User: The target is the flagellar assembly factor FliW: MRIDTTRFGVVEIDDSSIIRMPRGPLGFEDRTSYCLIQHRPDTSFRWLQSTEDPRLAFVVVDPSEFFSDYEIELTDADVERLSLESAEDAMVLVIATVAENGAEVTVNLLAPIVINSKNLVGMQVVLQDNRYSVKHPLATQSKGDCSQETADSHPAAQTKAA

The starting design is an 87-residue minibinder: SVYERMKRVLEDIREGRYKSIREASDRLMDLIEELLKRPTRRNKELMEEILGVMADVINYVDRNGREEAVEDLKDVYAYGVVRLRMN

In silico complex, binder last:
């Protein structure tokens, strides 16, 4: 099918690749049809693009590329809603957000997007684990830990930008 | 240099000297890939400097009501941070 997007113009997508989210992401629950757009094939940087609203897309990343200890535990209800038969069928993505002032990128580790790779049914899952933040910094010099950042990191003088 | 070319593209975006913000953003992403092809300490430092310049341009275009440019530049900014973290 052909979809309009504000970021990419008209995009041709395979109907079999459409991700169905019976209840869309938080704040967009009435938007239930998405596709993944990967503009640059050598990165996991992708857009979760609504097929219904040309302006609606979320930047998503694979958290395992940045956080080796990030683990999710789905409830039995979540597993049932996704029709997951095994853990290896679960594709996990996190939404990345740029702060309004353009100075920081954060990822929502508390509420990942989970997609069943076999049936392409997805949902945004709010985890029941207090360790994870909705605005975890993706700092340019991160230590790669998904736990809350320690307060005692020493001041390397930040490089002044022009 | 790649660094100087990136600064030139960002200045053009700031001043509205582009035909398509999507094409300008794609050029920035290509230049990010080129700079970090060899992720030496120097190239990482230059990328961090570019992120600072990019944040300033984002704030400038936002204050001037160029909403389309803000969205595309934020995507490029996020891309730069992701690529820097991978190296």
């Amino acid at each position: 099918m052909r979809i309009d997007t504000t970021r990419f113009g008209v995009v041709e997508i395979d109907d079999s690749s459409i991700i169905r989210m019976p209840r869309g992401p938080l704040g967009f629950e009435d938007r239930t049809s998405y596709c993944l757009i990967q503009h640059r094939p050598d990165t996991s940087f992708r857009w979760l693009q609504s097929t219904e609203d040309p302006r609606l897309a979320f930047v998503v990343v694979d958290p395992s590329e940045f956080f080796s200890d990030y683990e999710i535990e789905l409830t039995d209800a979540d597993v049932e809603r996704l029709s997951l038969e095994s853990a290896e069928d679960a594709m996990v993505l996190v939404i990345a957000t740029v702060a309004e002032n353009g100075a920081e990128v954060t990822v929502n580790l508390l509420a990942p997007i989970v997609i069943n790779s076999k049936n392409l049914v997805g949902m945004q899952v709010v985890l029941q684990d207090n360790r994870y933040s909705v605005k975890h910094p993706l700092a340019t010099q991160s230590k790669g830990d998904c736990s809350q950042e320690t307060a005692d990191s020493h001041p390397a003088a930040q490089t002044k930008a022009a | 240099s790649v660094y100087e070319r990136m600064k030139r593209v960002l200045e053009d975006i700031r001043e509205g000297r582009y035909k398509s913000i999507r094409e300008a953003s794609d050029r920035l992403m290509d230049l990010i890939e080129e700079l970090l092809k060899r992720p030496t300490r120097r190239n990482k430092e230059l990328m961090e400097e570019i992120l600072g310049v990019m944040a300033d341009v984002i704030n400038y275009v936002d204050r001037n009501g160029r909403e389309e440019a803000v969205e595309d530049l934020k995507d490029v900014y996020a891309y730069g941070v992701v690529r820097l973290r991978m190296n």

Where do they meet?

Reply: Binder helix 4 lies across a largely hydrophobic surface of FliW that includes Phe45, Trp47, Phe66, Val98, Val105 and Leu138. Binder helix 2 sits alongside, and acidic residues on these helices pair with the target's Arg7 and Arg40. All structures and binding outcomes here are computer predictions, not measurements. Each candidate is made from, and compared with, the best design so far, called the reference.

User: What does p.Ala78Glu do?

Reply: Binder Ala78, in helix 4, rests against target Phe45. With glutamate there, predicted affinity decreases sharply. No reliable bound arrangement emerges, probably because burying a charge among nonpolar side chains is costly.

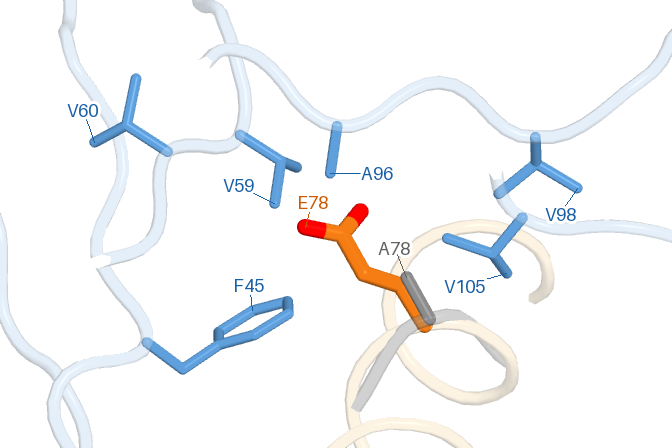
The edit p.Ala78Glu is overlaid on the reference pose near target Phe45, Val59 and Val105, with the old side chain gray, the new one orange and target residues blue. Throughout, dashed lines are the polar contacts of just the one model drawn; the text counts only contacts that most of the models share.

User: And p.Tyr79Ile, next door?

Reply: The binder's tyrosine lies against target Arg40, Thr43 and Phe45. The modelled interaction gets weaker with isoleucine, and the binder's placement becomes uncertain. A shorter, branched side chain may be unable to span the surface that the ring covers.

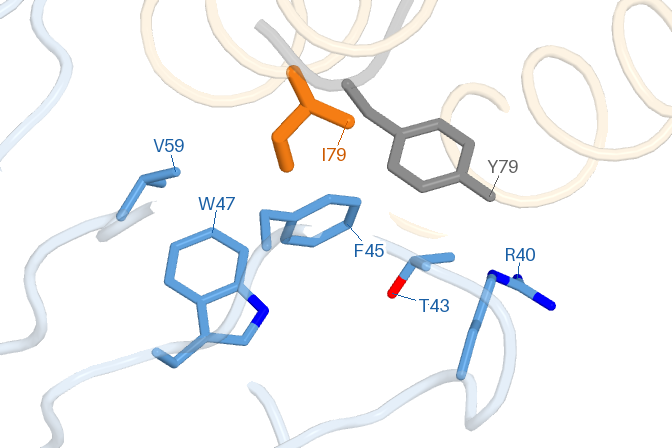
Target Arg40, Thr43, Phe45 and Trp47 are shown around p.Tyr79Ile.

User: What about p.Ala78Ile?

Reply: This again replaces the alanine touching target Phe45. Predicted affinity increases greatly, and the candidate becomes the reference. Isoleucine keeps that contact and reaches Val59, Ala96, Thr97, Val98 and Val105 in the target's strands, apparently filling a hydrophobic pocket that alanine leaves mostly empty. Elsewhere, binder Met29 meets target Phe45, binder Met86 meets target Thr43, and binder Glu33 pairs with target Arg40, while binder Arg22 loses its hydrogen bond to the backbone of target Phe8.

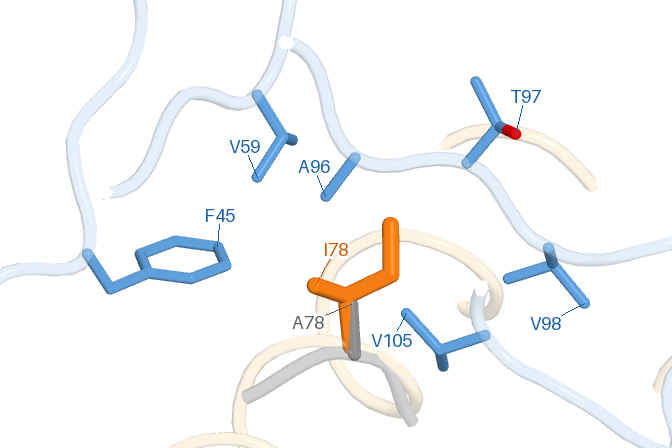
The edit p.Ala78Ile appears among target Phe45, Val59, Ala96, Thr97, Val98 and Val105.

User: How does p.Asp30Glu compare?

Reply: Binder Asp30, in helix 2, forms a salt bridge with target Arg40. Predicted affinity is essentially unchanged, so the reference stays. The longer glutamate only grazes that arginine, which suggests this salt bridge is dispensable, perhaps because binder Asp26 and Glu33 also pair with it.

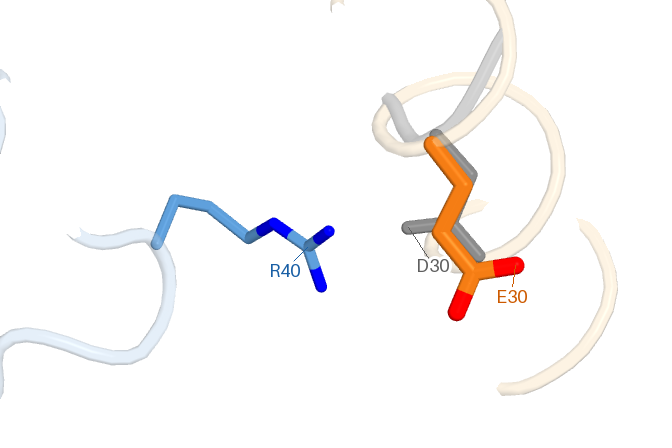
Target Arg40 is drawn beside p.Asp30Glu.

User: What happens with p.Val81Asp?

Reply: Binder Val81, in helix 4, nestles against target Val105, Leu138 and Thr140. The modelled interaction gets much weaker, leaving no trustworthy pose. Aspartate is close to valine in size, so the likely trouble is its charge, which would have to shed water to enter this mostly nonpolar patch.

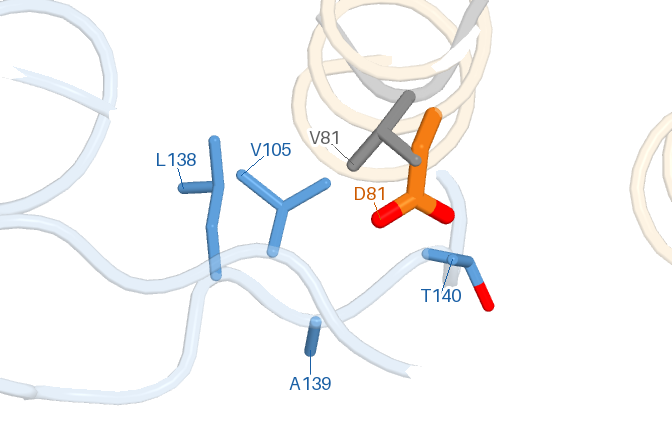
The edit p.Val81Asp is overlaid on the reference pose near target Val105, Leu138 and Thr140.

User: And p.Asn87Gln?

Reply: Asn87 ends the binder chain and has no persistent target contact. Predicted affinity holds level, and the edit is not kept. Glutamine finds no lasting partner either, as seems reasonable for a similar residue outside the interface, although binder Arg85 now touches target Ser142.

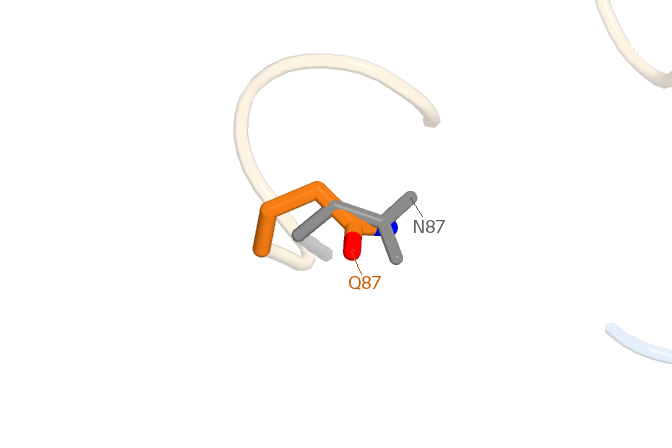
The edit p.Asn87Gln is shown with the old binder overlaid on the new pose and no target residue close enough to draw.

User: What does p.Lys44Arg change?

Reply: Binder Lys44, in helix 3, has no stable partner on FliW. The modelled interaction is about as strong as before, and the reference stands. Arginine brushes target Thr140 and Gln141, presumably too lightly to matter.

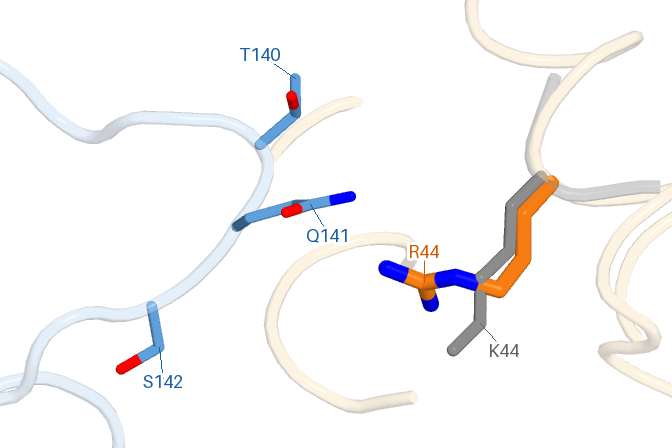
Target Thr140, Gln141 and Ser142 are shown near p.Lys44Arg.

User: How about p.Met29Glu together with p.Arg83Leu?

Reply: Binder Met29, in helix 2, touches target Arg40, Phe45 and Trp47, while binder Arg83, in helix 4, touches target Thr43. The pair leaves predicted affinity about where it is, and neither edit is retained. Glutamate gives up the aromatic contacts but forms a salt bridge with target Arg40, and leucine hardly reaches Thr43. Binder Asp26 also gains a hydrogen bond to target His39. Gains and losses may cancel.

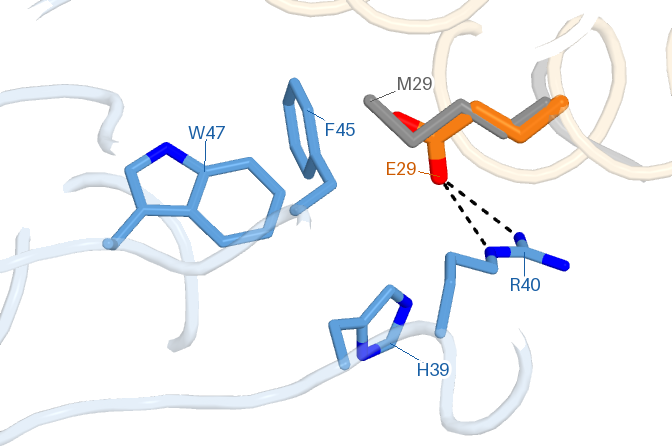
The edit p.Met29Glu appears with target His39, Arg40, Phe45 and Trp47.

User: What follows from p.Lys74Met?

Reply: Binder Lys74, in helix 4, leans on target Val98. A large decrease in predicted affinity follows, with no dependable pose. That contact does not explain the result, since methionine could plausibly lie against valine too.

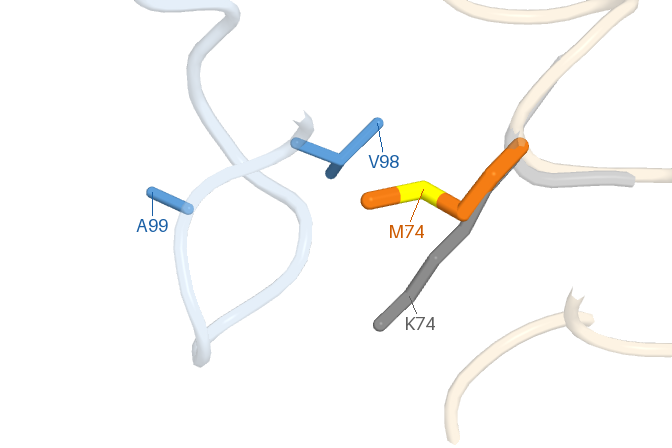
The edit p.Lys74Met is overlaid on the reference pose beside target Val98 and Ala99.

User: And p.Leu51His with p.Arg85Glu?

Reply: Binder Leu51, in helix 3, just skims target Thr140. Binder Arg85, in helix 4, hydrogen-bonds to the backbone of target Phe66 and Ala139 and lies against Phe66, Leu138 and Thr140. Together the edits make the modelled interaction far weaker, and the complex cannot be placed with confidence. Glutamate cannot donate hydrogen bonds to backbone carbonyls as arginine does, which is a plausible cause, but the histidine may contribute too.

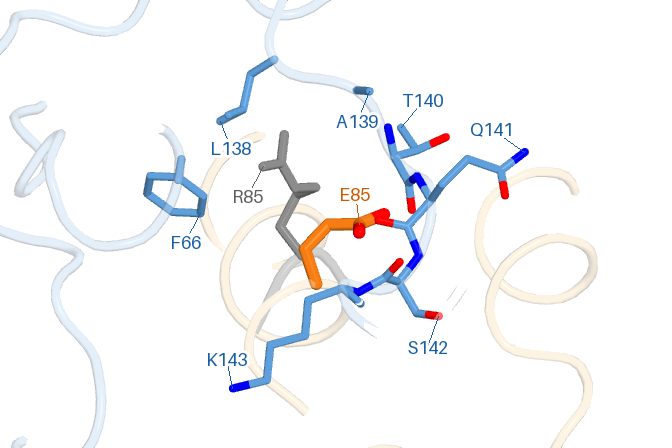
The edit p.Arg85Glu is overlaid on the reference pose near target Phe66, Leu138, Ala139 and Thr140.

User: What about p.Asp62Lys?

Reply: Binder Asp62, in helix 3, makes no sustained contact with the target. Predicted affinity increases, so Lys62 joins Ile78 in the reference. Lysine has no regular partner either, and the contacts leave the gain unexplained. The charge reversal might alter longer-range electrostatics or the binder's own stability.

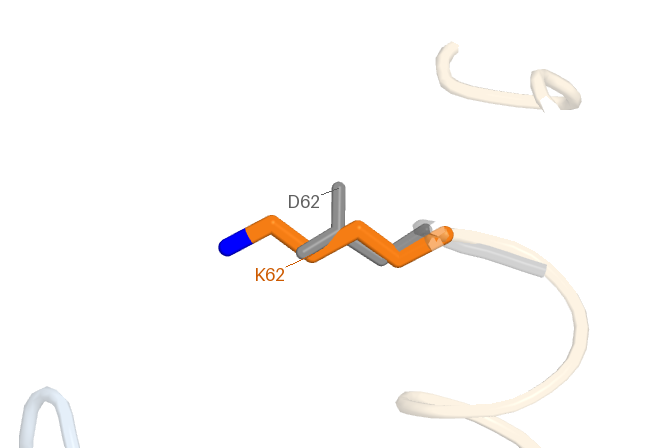
The edit p.Asp62Lys is shown with no target residue near enough to draw.

User: How do p.Glu48Arg and p.Asp72Met fare together?

Reply: Binder Glu48, in helix 3, lightly touches target Thr140, and binder Asp72, in helix 4, does the same with target Arg7. The modelled interaction gets stronger, and both edits enter the reference. The new arginine hydrogen-bonds to the backbone of target Thr140, the methionine lies along target Arg7, and binder Val82 gains contact with target Phe45. Firmer contacts at both edges of the site probably help, though neither edit can be credited alone.

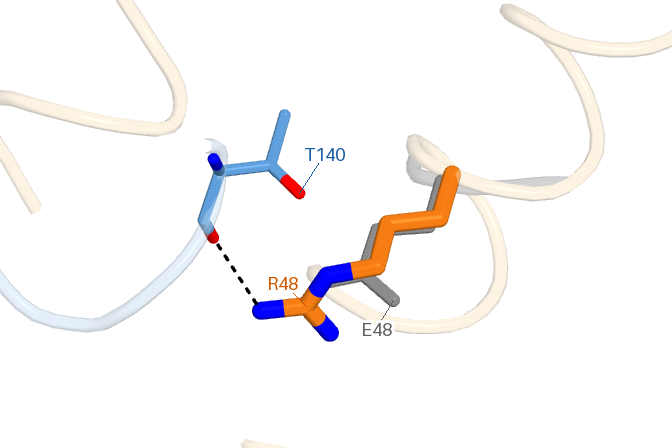
Target Thr140 is drawn beside p.Glu48Arg.

User: What does p.Ile78Tyr do?

Reply: Binder Ile78 occupies the pocket formed by target Phe45, Val59, Ala96, Thr97, Val98 and Val105. Predicted affinity decreases steeply with tyrosine, and no convincing pose remains. Taken with alanine and glutamate, this suggests a pocket that rewards nonpolar filling but cannot accommodate a charge or a large ring tipped with a hydroxyl.

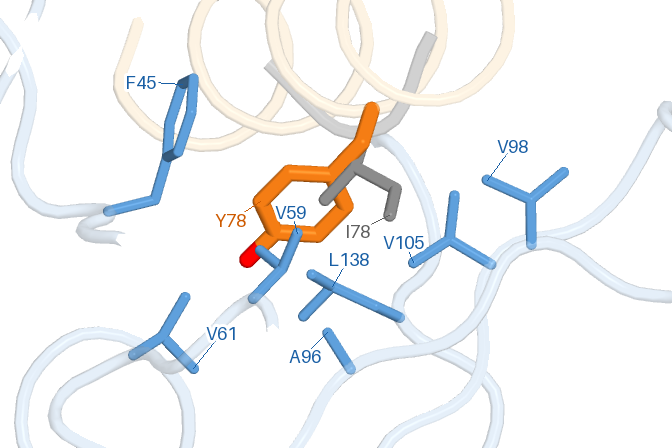
The edit p.Ile78Tyr appears among target Phe45, Val59, Val61, Val98 and Val105.

User: And p.Tyr79Glu combined with p.Arg85Ile?

Reply: In the reference, binder Tyr79 touches target Arg40 and Phe45, while binder Arg85 touches target Phe66 and Ala139 and hydrogen-bonds to their backbone. The modelled interaction gets much weaker. Glutamate retains only the Phe45 contact, and isoleucine meets target Phe66, Leu138 and Ala139 without hydrogen bonds. Binder Asp26 also loses its salt bridge to target Arg40, and binder Glu33 comes close to the like-charged target Asp42. Lost ring packing and lost polar bonds could both matter, and their shares cannot be separated.

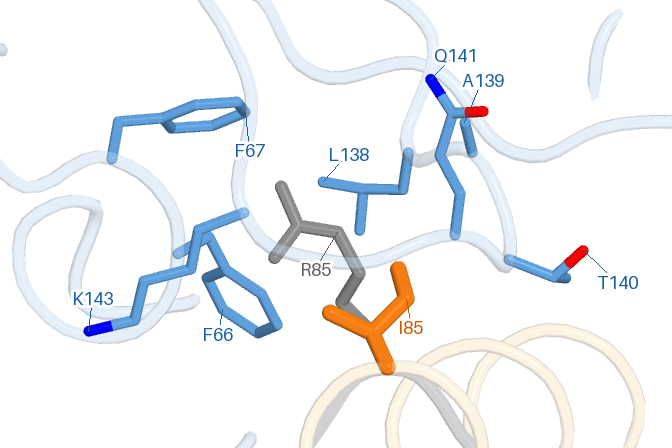
Target Phe66, Leu138, Ala139 and Thr140 are shown around p.Arg85Ile.

User: What happens with p.Asp30Ser?

Reply: Binder Asp30 still has its salt bridge to target Arg40. There is no appreciable shift in predicted affinity, so aspartate stays. Serine hydrogen-bonds to the same arginine. As with glutamate, the position appears to manage without a full salt bridge.

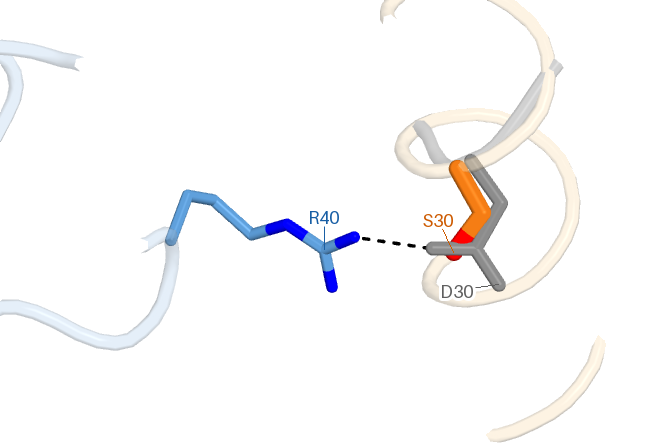
The edit p.Asp30Ser is shown beside target Arg40.

User: How about p.Val82Tyr with p.Arg83His?

Reply: Binder Val82 sits against target Phe45 and Phe66, and binder Arg83 against target Thr43. The modelled interaction keeps roughly the same strength, and the reference is unchanged. Tyrosine retains both phenylalanine contacts, adds target Thr43 and Val61, and hydrogen-bonds to target Ser44 and Glu65, while histidine scarcely meets Thr43. The added contacts may only repay the cost of taking polar groups out of water, or the histidine may offset them.

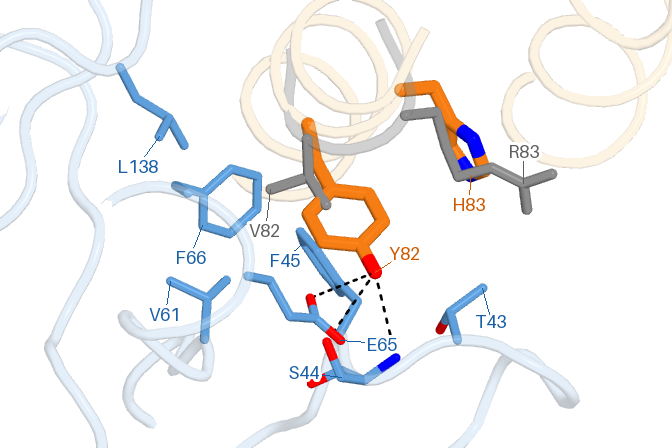
The edits p.Val82Tyr and p.Arg83His appear with target Thr43, Ser44, Phe45, Glu65 and Phe66.

User: And p.Met72Phe with p.Tyr77Met?

Reply: Binder Met72 lies along target Arg7. Binder Tyr77, also in helix 4, touches target Val98, Ala103 and Val105 and hydrogen-bonds to the Ala103 backbone. Predicted affinity stays much the same, and the pair is not carried forward. Phenylalanine keeps the arginine contact, and the new methionine keeps both valines but loses Ala103. Nonpolar coverage may be enough at these positions, although opposing effects are possible.

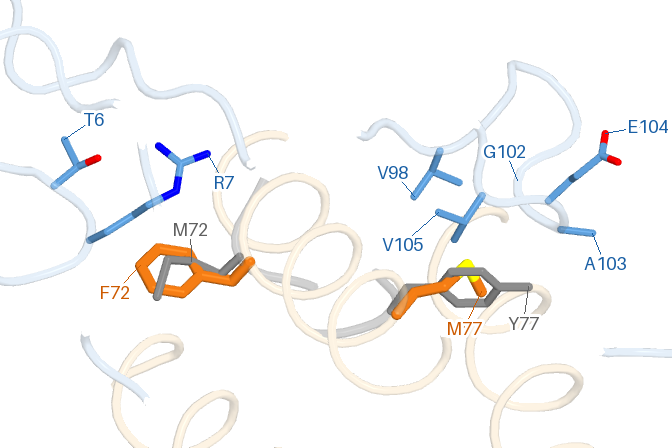
The edits p.Met72Phe and p.Tyr77Met appear with target Arg7, Val98, Ala103 and Val105.

User: Which design ranks highest overall?

Reply: It carries p.Glu48Arg, p.Asp62Lys, p.Asp72Met and p.Ala78Ile, and its predicted affinity is far above that of the start. Its sequence is: SVYERMKRVLEDIREGRYKSIREASDRLMDLIEELLKRPTRRNKELMREILGVMADVINYVKRNGREEAVEMLKDVYIYGVVRLRMN

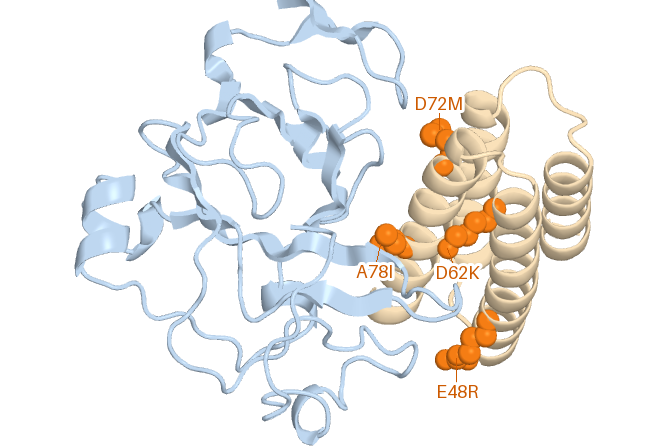
The whole final complex shows FliW in pale blue and the binder in pale orange, with side chains that differ from the start as orange spheres.

User: What does FliW want from a binder?

Reply: The predictions favor a helix that fits nonpolar side chains into the target's hydrophobic surface. Binder position 78 is the clearest case: isoleucine in the pocket beside target Phe45 ranks far above alanine, glutamate or tyrosine. Nearby on the binder, they favor valine over a charge at 81, tyrosine over isoleucine at 79, and lysine over methionine at 74. Binder Arg85, with its bonds to the target backbone, looks worth keeping, though that evidence comes from paired edits.

Around this core, they favor binder Arg48 and Met72 together, facing target Thr140 and Arg7, plus binder Lys62 away from direct contact. The best design keeps acidic partners for target Arg7 and Arg40, although binder position 30 also accepts serine. Paired edits suggest latitude at binder positions 29, 72, 77, 82 and 83. Above all, the predictions argue against burying acidic groups in the hydrophobic patch or overfilling its pocket.